# Mutations in a nanobody designed against Campylobacter acyl carrier protein

The starting design is a 119-residue nanobody (VHH) that sits against Campylobacter acyl carrier protein through its CDR2 and CDR3 loops and part of its framework. All structures and outcomes here are computed predictions, and none rests on measurement.

Target: MEEIRAIFKQIGKDEIDEFYEDLVFGGFIDSLDIINLVNAIENKFEIEIDLEDITPENFYSFQTIRELICKSQKK

Starting design: QVKLQESGGGLVQPGESLTLSCAVSVRSFRLLAVGWYRQAPGKQREMVASILYGGIIIYLDSVKGRFTVSRDNTKNTVKLQMNSLKPEDTAIYYCNAILRRGGGVYEYWGQGTQVTVSS

Predicted starting complex, target first:
Amino acid sequence: MEEIRAIFKQIGKDEIDEFYEDLVFGGFIDSLDIINLVNAIENKFEIEIDLEDITPENFYSFQTIRELICKSQKK
Amino acid sequence: QVKLQESGGGLVQPGESLTLSCAVSVRSFRLLAVGWYRQAPGKQREMVASILYGGIIIYLDSVKGRFTVSRDNTKNTVKLQMNSLKPEDTAIYYCNAILRRGGGVYEYWGQGTQVTVSS
Repeated sequence: MEEIRAIFKQIGKDEIDEFYEDLVFGGFIDSLDIINLVNAIENKFEIEIDLEDITPENFYSFQTIRELICKSQKK
Repeated sequence: QVKLQESGGGLVQPGESLTLSCAVSVRSFRLLAVGWYRQAPGKQREMVASILYGGIIIYLDSVKGRFTVSRDNTKNTVKLQMNSLKPEDTAIYYCNAILRRGGGVYEYWGQGTQVTVSS
């Protein structure tokens, strides 16, 4: 969770932590934020996130983002 | 290097429709995530509709079922069909494009087009 918190800080979303839910539809992050998160995640973990996995559901919370990272690492 | 130009804004009555269009001047249009944001007086800019790199579409909850975003990769255009317009949809609407290249993220914005729905 600390790595994901650091990524949110890197993109200028310091107020968001692991207790936030429904990040996209709750209005906490938008499409630009999602794309910045994808880029930062791919660089930090040296992975490639499938384009079809870039979804509001996969960016629901820190926990779903962690699951997305794990899914992308197994490839 | 990417230029965006919106058109189609105007003054309408509640319940009417408008179609916004955005012409995108770029060679790599297919590589862009594209969409529409809006900003009403005294409010923060908010995402209205976006088409992500995989074709996934995100809508603001309050416009779902009323607005439809689409792109034409042969004409390099992005459109926003706005049906059942309400006074709360009054705002300046901005087309945007987001390019991922070389480990970086680059965002491009149009000048905006005014949509006014009379109350």

Numbering runs sequentially along each chain, without an antibody scheme. The binder's framework Tyr37 hydrogen-bonds to target Asp30, Ser31 and the Leu32 backbone, and binder Met47, Ser50 and Leu52 also gather around that serine. In CDR2, Tyr53 lies against target Ile35 and Leu51, and Ile58 against target Val24 and Pro56. CDR3 covers target Leu32, Ile35 and Asn39, while its Arg100 forms a salt bridge with target Glu42.

Each candidate is made from, and compared with, the best design so far, called the incumbent.

(1) The Y53I/G104K variant is predicted to bind the target less well. In the starting design, binder Tyr53 rests on target Ile35 and Leu51, while binder Gly104 only grazes target Asn39. The candidate cannot be placed reliably. Losing the aromatic ring may cost hydrophobic coverage, but the lysine could also be responsible.

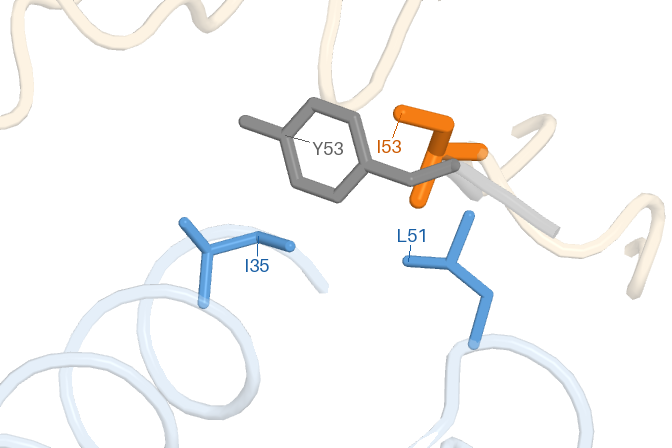
Y53I beside target Ile35 and Leu51, with the old side chain in gray, the new one in orange and target residues in blue. These views use one predicted model apiece and draw its polar contacts as dashes; the description keeps to bonds found in a majority of the models.

(2) With I58V and G104S, the binder's predicted affinity falls sharply. Binder Ile58 spans target Val24 and Pro56, which a shorter valine may struggle to do, and serine at 104 may restrict CDR3. Without a dependable pose, neither idea can be checked. The starting design stays.

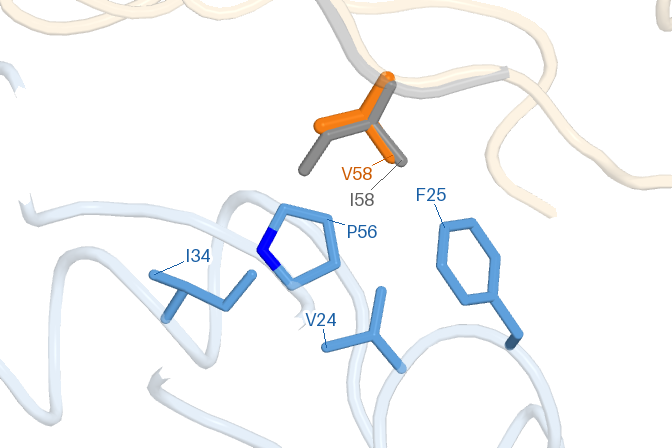
I58V laid onto the earlier design's pose, near target Val24, Phe25, Ile34 and Pro56.

(3) I56Y with I98A is a predicted improvement. In CDR2, Ile56 only skims target Ile54, Thr55 and Pro56, whereas tyrosine settles against the latter two, and aromatic rings generally pair well with proline. In CDR3, Ala98 keeps target Ile35 but gives up target Leu32, against which binder Tyr37 now packs. Neither mutation can be credited alone, and both are carried forward.

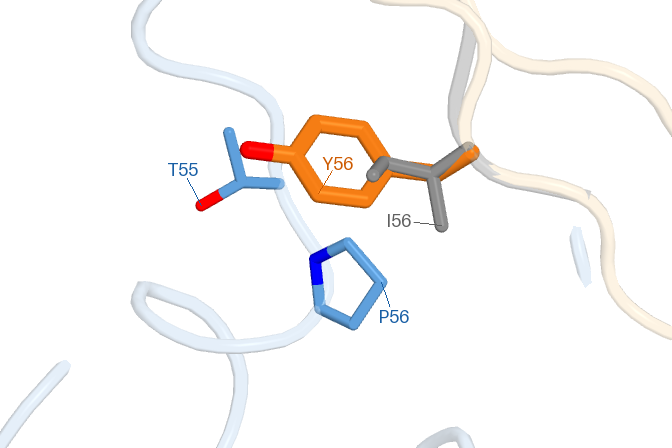
I56Y at target Thr55 and Pro56, with the old binder laid onto the new pose.

(4) The Y56I/E107L variant is expected to bind about as well as the incumbent, which stays. Restored binder Ile56 now lies against target Thr55 and Pro56, so this contact does not require a ring. Binder Leu107 covers target Leu32 and Ile35, where glutamate made little contact. The two mutations may each be neutral or may offset one another.

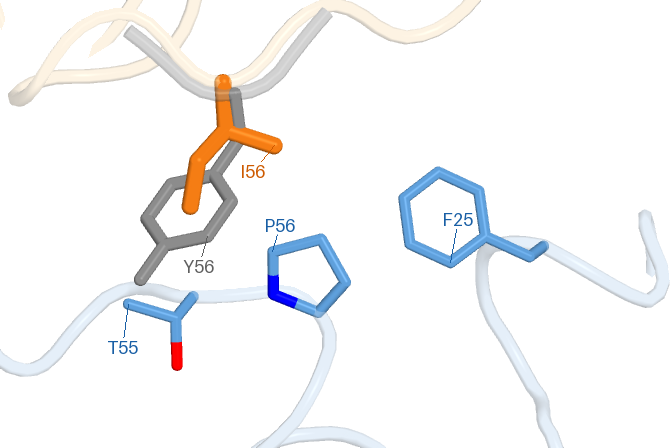
Y56I beside target Phe25, Thr55 and Pro56.

(5) With A33I and G54A, modelled affinity rises. In CDR1, Ala33 hardly reaches target Ile35, while isoleucine presses against both it and target Ser31, plausibly filling space beside the helix. Binder Ala54 adds only a faint touch on target Glu52. Binder Arg100 also packs more broadly, although Ala98 leaves target Ile35. Both mutations enter the incumbent.

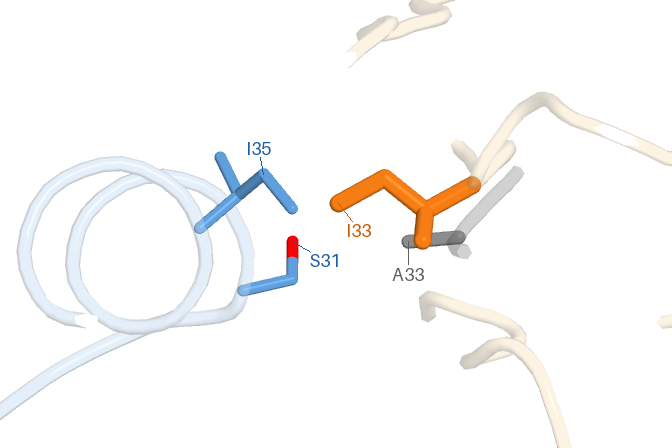
A33I beside target Ser31 and Ile35.

(6) I33N, S50T and N96T together give a large predicted impairment. In the incumbent, Ile33 contacts target Ser31 and Ile35, Ser50 hydrogen-bonds to target Ser31, and Asn96 lies against target Leu32. A polar amide at 33 may suit the hydrophobic Ile35 poorly, but no trustworthy pose emerges and the three effects cannot be separated.

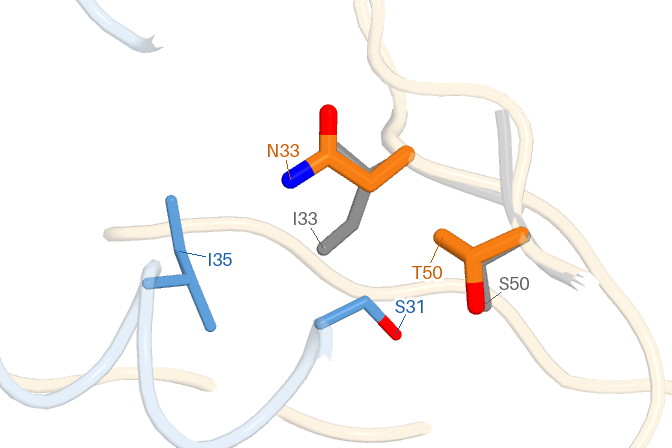
I33N and S50T laid onto the earlier design's pose, near target Ser31 and Ile35.

(7) The S50D/E107P variant binds about equally well, by prediction. Binder Asp50 preserves the hydrogen bond to target Ser31, whose hydroxyl can donate to a carboxylate. Binder Pro107 keeps the contact with target Leu32 and adds Ile35. Elsewhere, contacts are both gained and lost, with binder Tyr53 trading target Ile35 and Ile54 for Glu52. Neither mutation is kept.

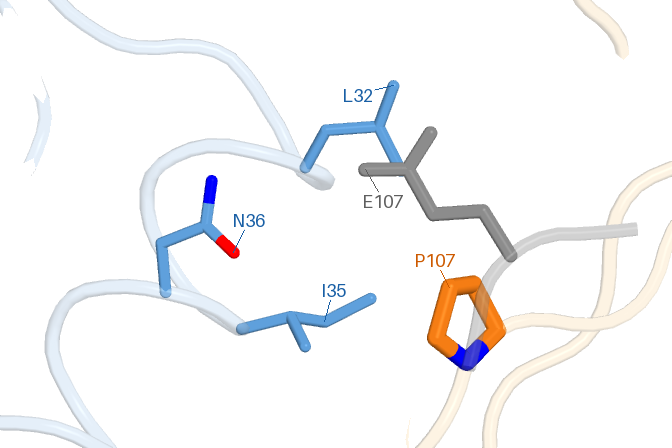
E107P beside target Leu32, Ile35 and Asn36.

(8) With I33N and R100K, computed affinity falls. Binder Asn33 scarcely reaches target Ser31 and Ile35. Binder Lys100 keeps the salt bridge to target Glu42 and adds one to Glu48, plus a hydrogen bond to the Ile49 backbone, but abandons arginine's packing along target Ile35, Val38 and Asn39. The new polar contacts apparently fail to repay the lost packing and the lost bond between binder Tyr37 and target Asp30.

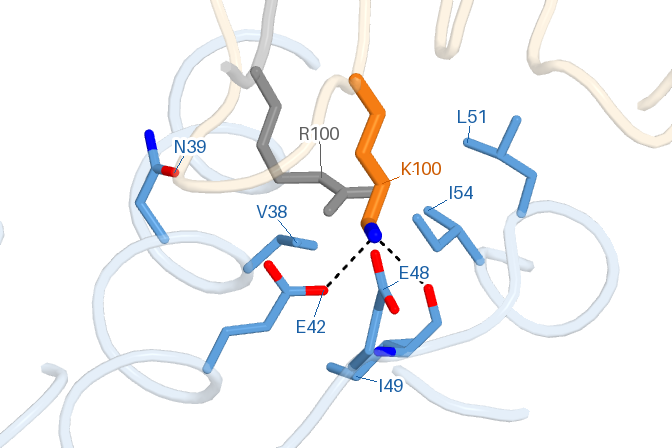
R100K among target Val38, Asn39, Glu42, Glu48, Ile49 and Leu51.

(9) R100L with G104E is a computed improvement. Binder Leu100 retains packing on target Ile35, Val38 and Asn39, a largely nonpolar patch suited to leucine, without the salt bridge to Glu42. Binder Glu104 loses glycine's backbone hydrogen bond to target Asn39. These losses do not explain the gain, which may come from CDR1: binder Leu32 now meets target Ile35 and Ile54, and binder Ile33 meets target Leu32. Both mutations are retained.

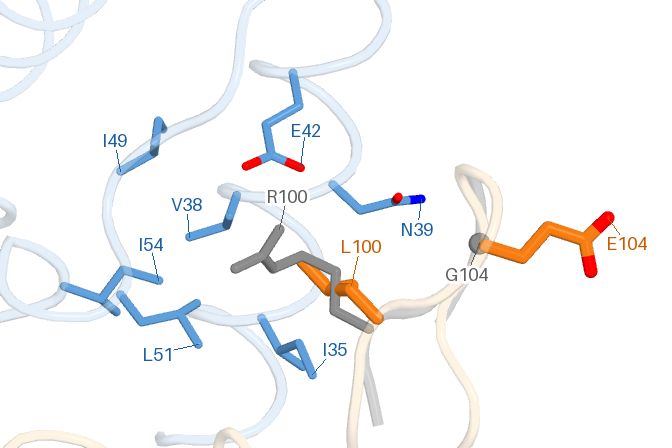
R100L and G104E near target Ile35, Val38, Asn39 and Glu42.

(10) The Y53R/G103P variant is predicted to bind far worse. The incumbent's Tyr53 lies on target Leu51 and Glu52, and its Gly103 backbone hydrogen-bonds to target Asn39 and Asn43. Arginine replaces a flat ring with a flexible, charged chain, while proline removes a backbone NH and constrains the loop. The pose is uncertain, and either could be at fault.

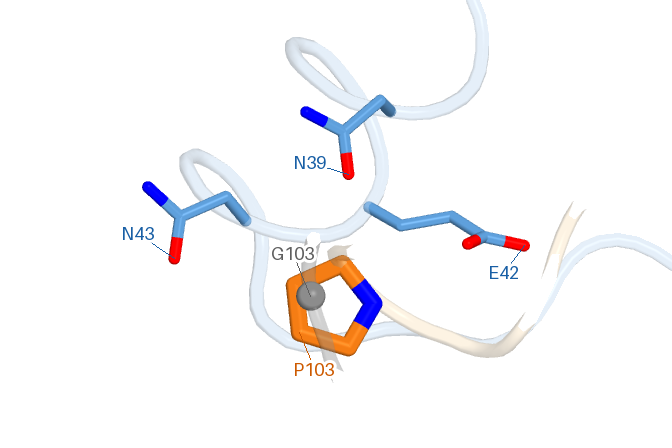
G103P beside target Asn39, Glu42 and Asn43.

(11) With I57V and E104L, expected affinity drops. Binder Val57 loses a marginal contact with target Phe25, and Leu104, like the glutamate before it, only brushes target Asn39. Such small changes explain little. The cost may be indirect, since binder Tyr37 loses its bond to target Asp30 and binder Ile33 and Leu100 shed some packing, even as binder Arg30 gains a salt bridge to target Glu42.

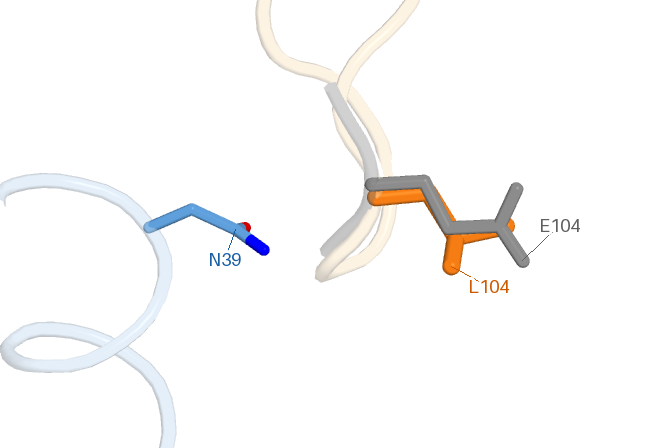
E104L beside target Asn39.

(12) L32I, G102R and G103P together are a predicted improvement. Where binder Gly102 had no lasting contact, arginine forms salt bridges with target Glu42 and Glu48 and hydrogen-bonds to the Ile49 backbone. Binder Pro103 keeps a backbone bond to target Asn39 but not Asn43, binder Ile32 holds only target Ile35, and binder Leu100 loses its packing. Charge pairing is a plausible source of the gain, though it is not isolated. All three are carried forward, so proline at 103 is tolerated in this setting.

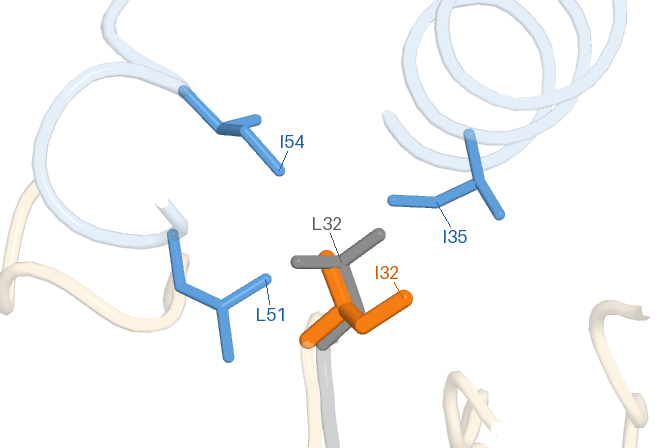
Binder L32I beside target Ile35, Leu51 and Ile54.

(13) The I33N/Y53R variant is modelled as binding much more weakly. The incumbent's Ile33 sits against target Ser31, Leu32 and Ile35, and its Tyr53 against target Leu51. No reliable pose is found. Both mutations bring polar groups to largely nonpolar contacts, and each has appeared in an earlier losing candidate, though never alone.

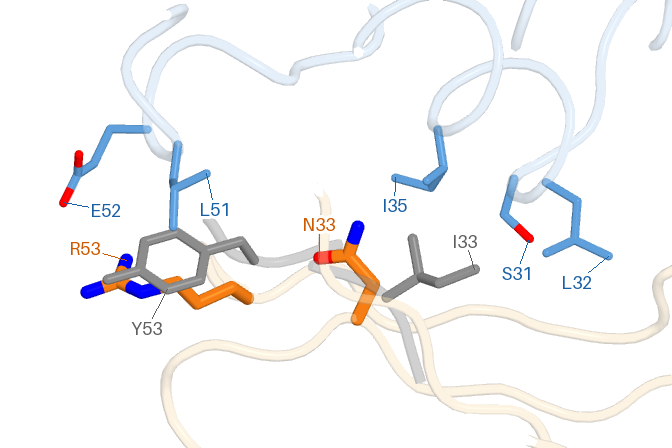
Y53R and I33N laid onto the earlier design's pose, near target Ser31, Leu32, Ile35, Leu51 and Glu52.

(14) With Y56E and V105I, predicted affinity falls steeply. Binder Tyr56 covers target Thr55 and Pro56, and binder Val105 fits against target Ile35 and Asn39. Glutamate would offer proline a charge in place of a broad nonpolar face, and isoleucine might crowd the helix. Both explanations are conjecture, as the candidate's placement is unresolved.

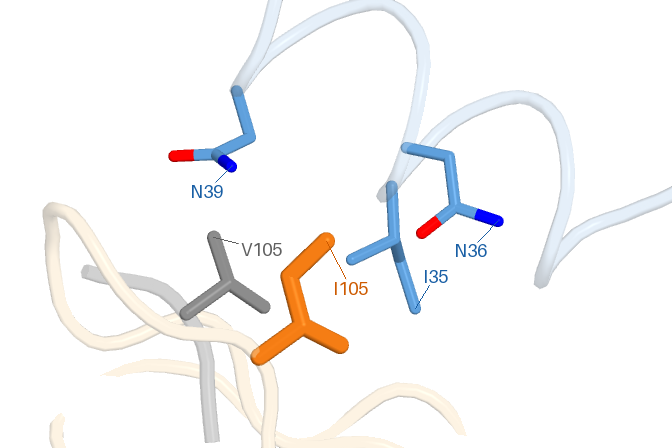
V105I beside target Ile35, Asn36 and Asn39.

(15) I58L with L100V is a predicted impairment. Binder Leu58 keeps target Val24 and adds Phe25, and binder Val100 packs against target Ile35 and Asn39, whereas leucine was only loosely engaged. However, binder Arg102 loses its salt bridge to target Glu48, which may outweigh the added packing. The incumbent stands.

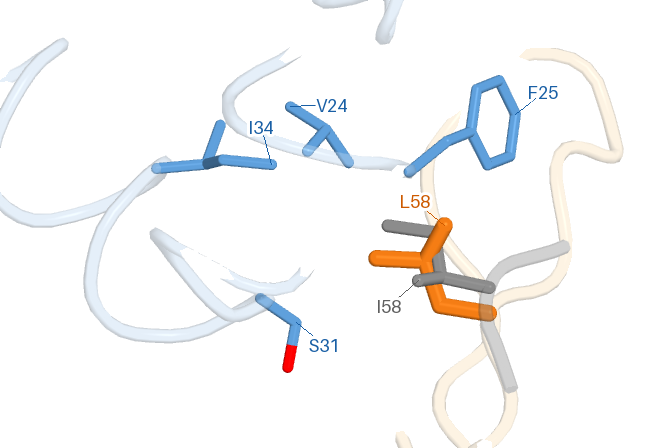
I58L beside target Val24, Phe25, Ser31 and Ile34.

(16) The S50R/P103L variant is expected to bind far worse. Binder Ser50 hydrogen-bonds to target Ser31, as the compact aspartate also could, and arginine may simply be too long for the site. Leucine at 103 could alter the loop backbone that bonds to target Asn39. There is no credible pose with which to distinguish these possibilities.

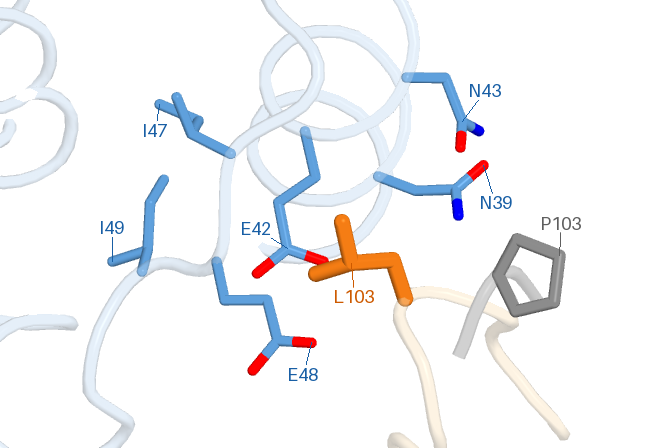
P103L laid onto the earlier design's pose, near target Asn39, Glu42, Asn43 and Glu48.

(17) With Y53I, Y56I and R102K, computed affinity falls a long way. The new isoleucines preserve the tyrosines' contacts with target Leu51, Thr55 and Pro56. Binder Lys102 still touches target Glu42 but forms neither salt bridge, and its hydrogen bond moves from the backbone of target Ile49 to that of Ile47. Arginine's forked guanidinium group may therefore matter beyond its charge, although the missing rings could contribute too.

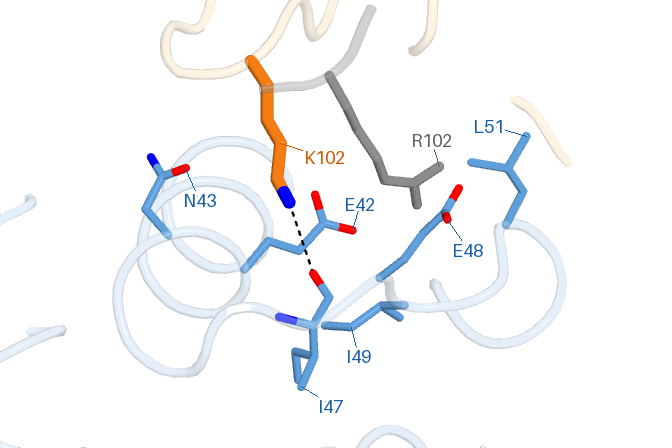
R102K among target Glu42, Ile47, Glu48 and Ile49.

(18) L52D, I58A and L100H amount to a large modelled impairment. In the incumbent, Leu52 rests on target Pro56 and Ile58 on target Val24, while Leu100 lightly touches target Glu42 and Leu51. Charging one CDR2 side chain and truncating another may undo this hydrophobic patch. The candidate has no well-defined pose, and the histidine's role is unknown.

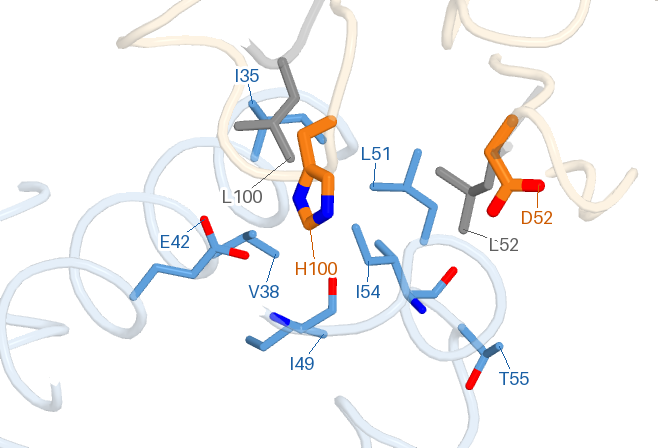
L52D and L100H laid onto the earlier design's pose, near target Ile35, Val38, Glu42, Leu51, Ile54 and Thr55.

(19) The Y53W/Y56F variant is predicted to bind much less well. Binder Trp53 still meets target Leu51, and Phe56 keeps target Pro56 but loses Thr55. Farther away, binder Ile33, Tyr37 and Met47 each lose a contact with target Ser31 or Leu32, while binder Arg30 gains a salt bridge to target Glu42. Even aromatic replacements may thus shift how the whole binder sits.

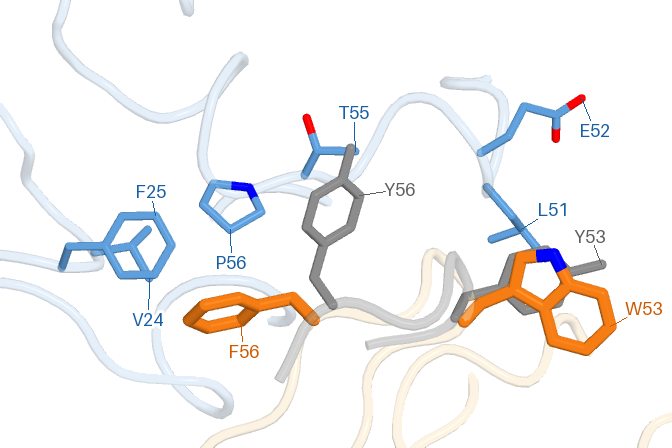
Y56F and Y53W near target Leu51, Glu52, Thr55 and Pro56.

The best design overall is candidate 12, which is predicted to bind far better than the starting design and has a confidently modelled interface. It carries L32I, A33I, G54A, I56Y, I98A, R100L, G102R, G103P and G104E.

Final design: QVKLQESGGGLVQPGESLTLSCAVSVRSFRLIIVGWYRQAPGKQREMVASILYAGYIIYLDSVKGRFTVSRDNTKNTVKLQMNSLKPEDTAIYYCNAALLRRPEVYEYWGQGTQVTVSS

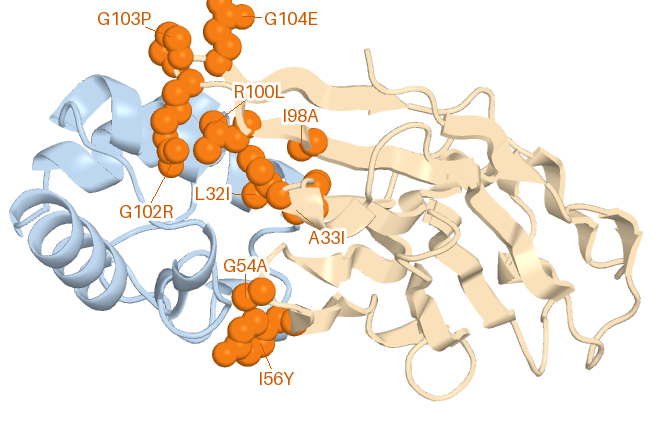
The final complex, with the target in pale blue, the binder in pale orange and side chains that differ from the start as orange spheres.

Because every candidate combines mutations, preferences at single positions are inferences. Around target Asp30, Ser31, Leu32 and Ile35, the predictions favor hydrogen bonds surrounded by nonpolar packing. Binder Tyr37 and a small polar residue at 50, serine or possibly aspartate, supply the bonds. Binder Ile33 supplies packing, supported by Ile32, Met47, Ala98, Val105 and Trp109.

Over target Val24, Leu51, Thr55 and Pro56, they favor a hydrophobic and aromatic CDR2 with Leu52, Tyr53, Tyr56 and Ile58, although isoleucine at 56 is tolerated in one setting. At target Glu42 and Glu48, they favor an arginine at binder position 102 that reaches both carboxylates, here with Pro103 beside it. A positive charge at binder position 100 appears dispensable.

The predictions disfavor candidates with asparagine at binder position 33, charge at 52, 53 or 56, threonine or arginine at 50, or lysine at 102. Every candidate that replaces Tyr53 or Ile58 also fares worse. Added contacts alone do not ensure better predicted binding, so a mutation is best judged together with what it disturbs elsewhere in the interface.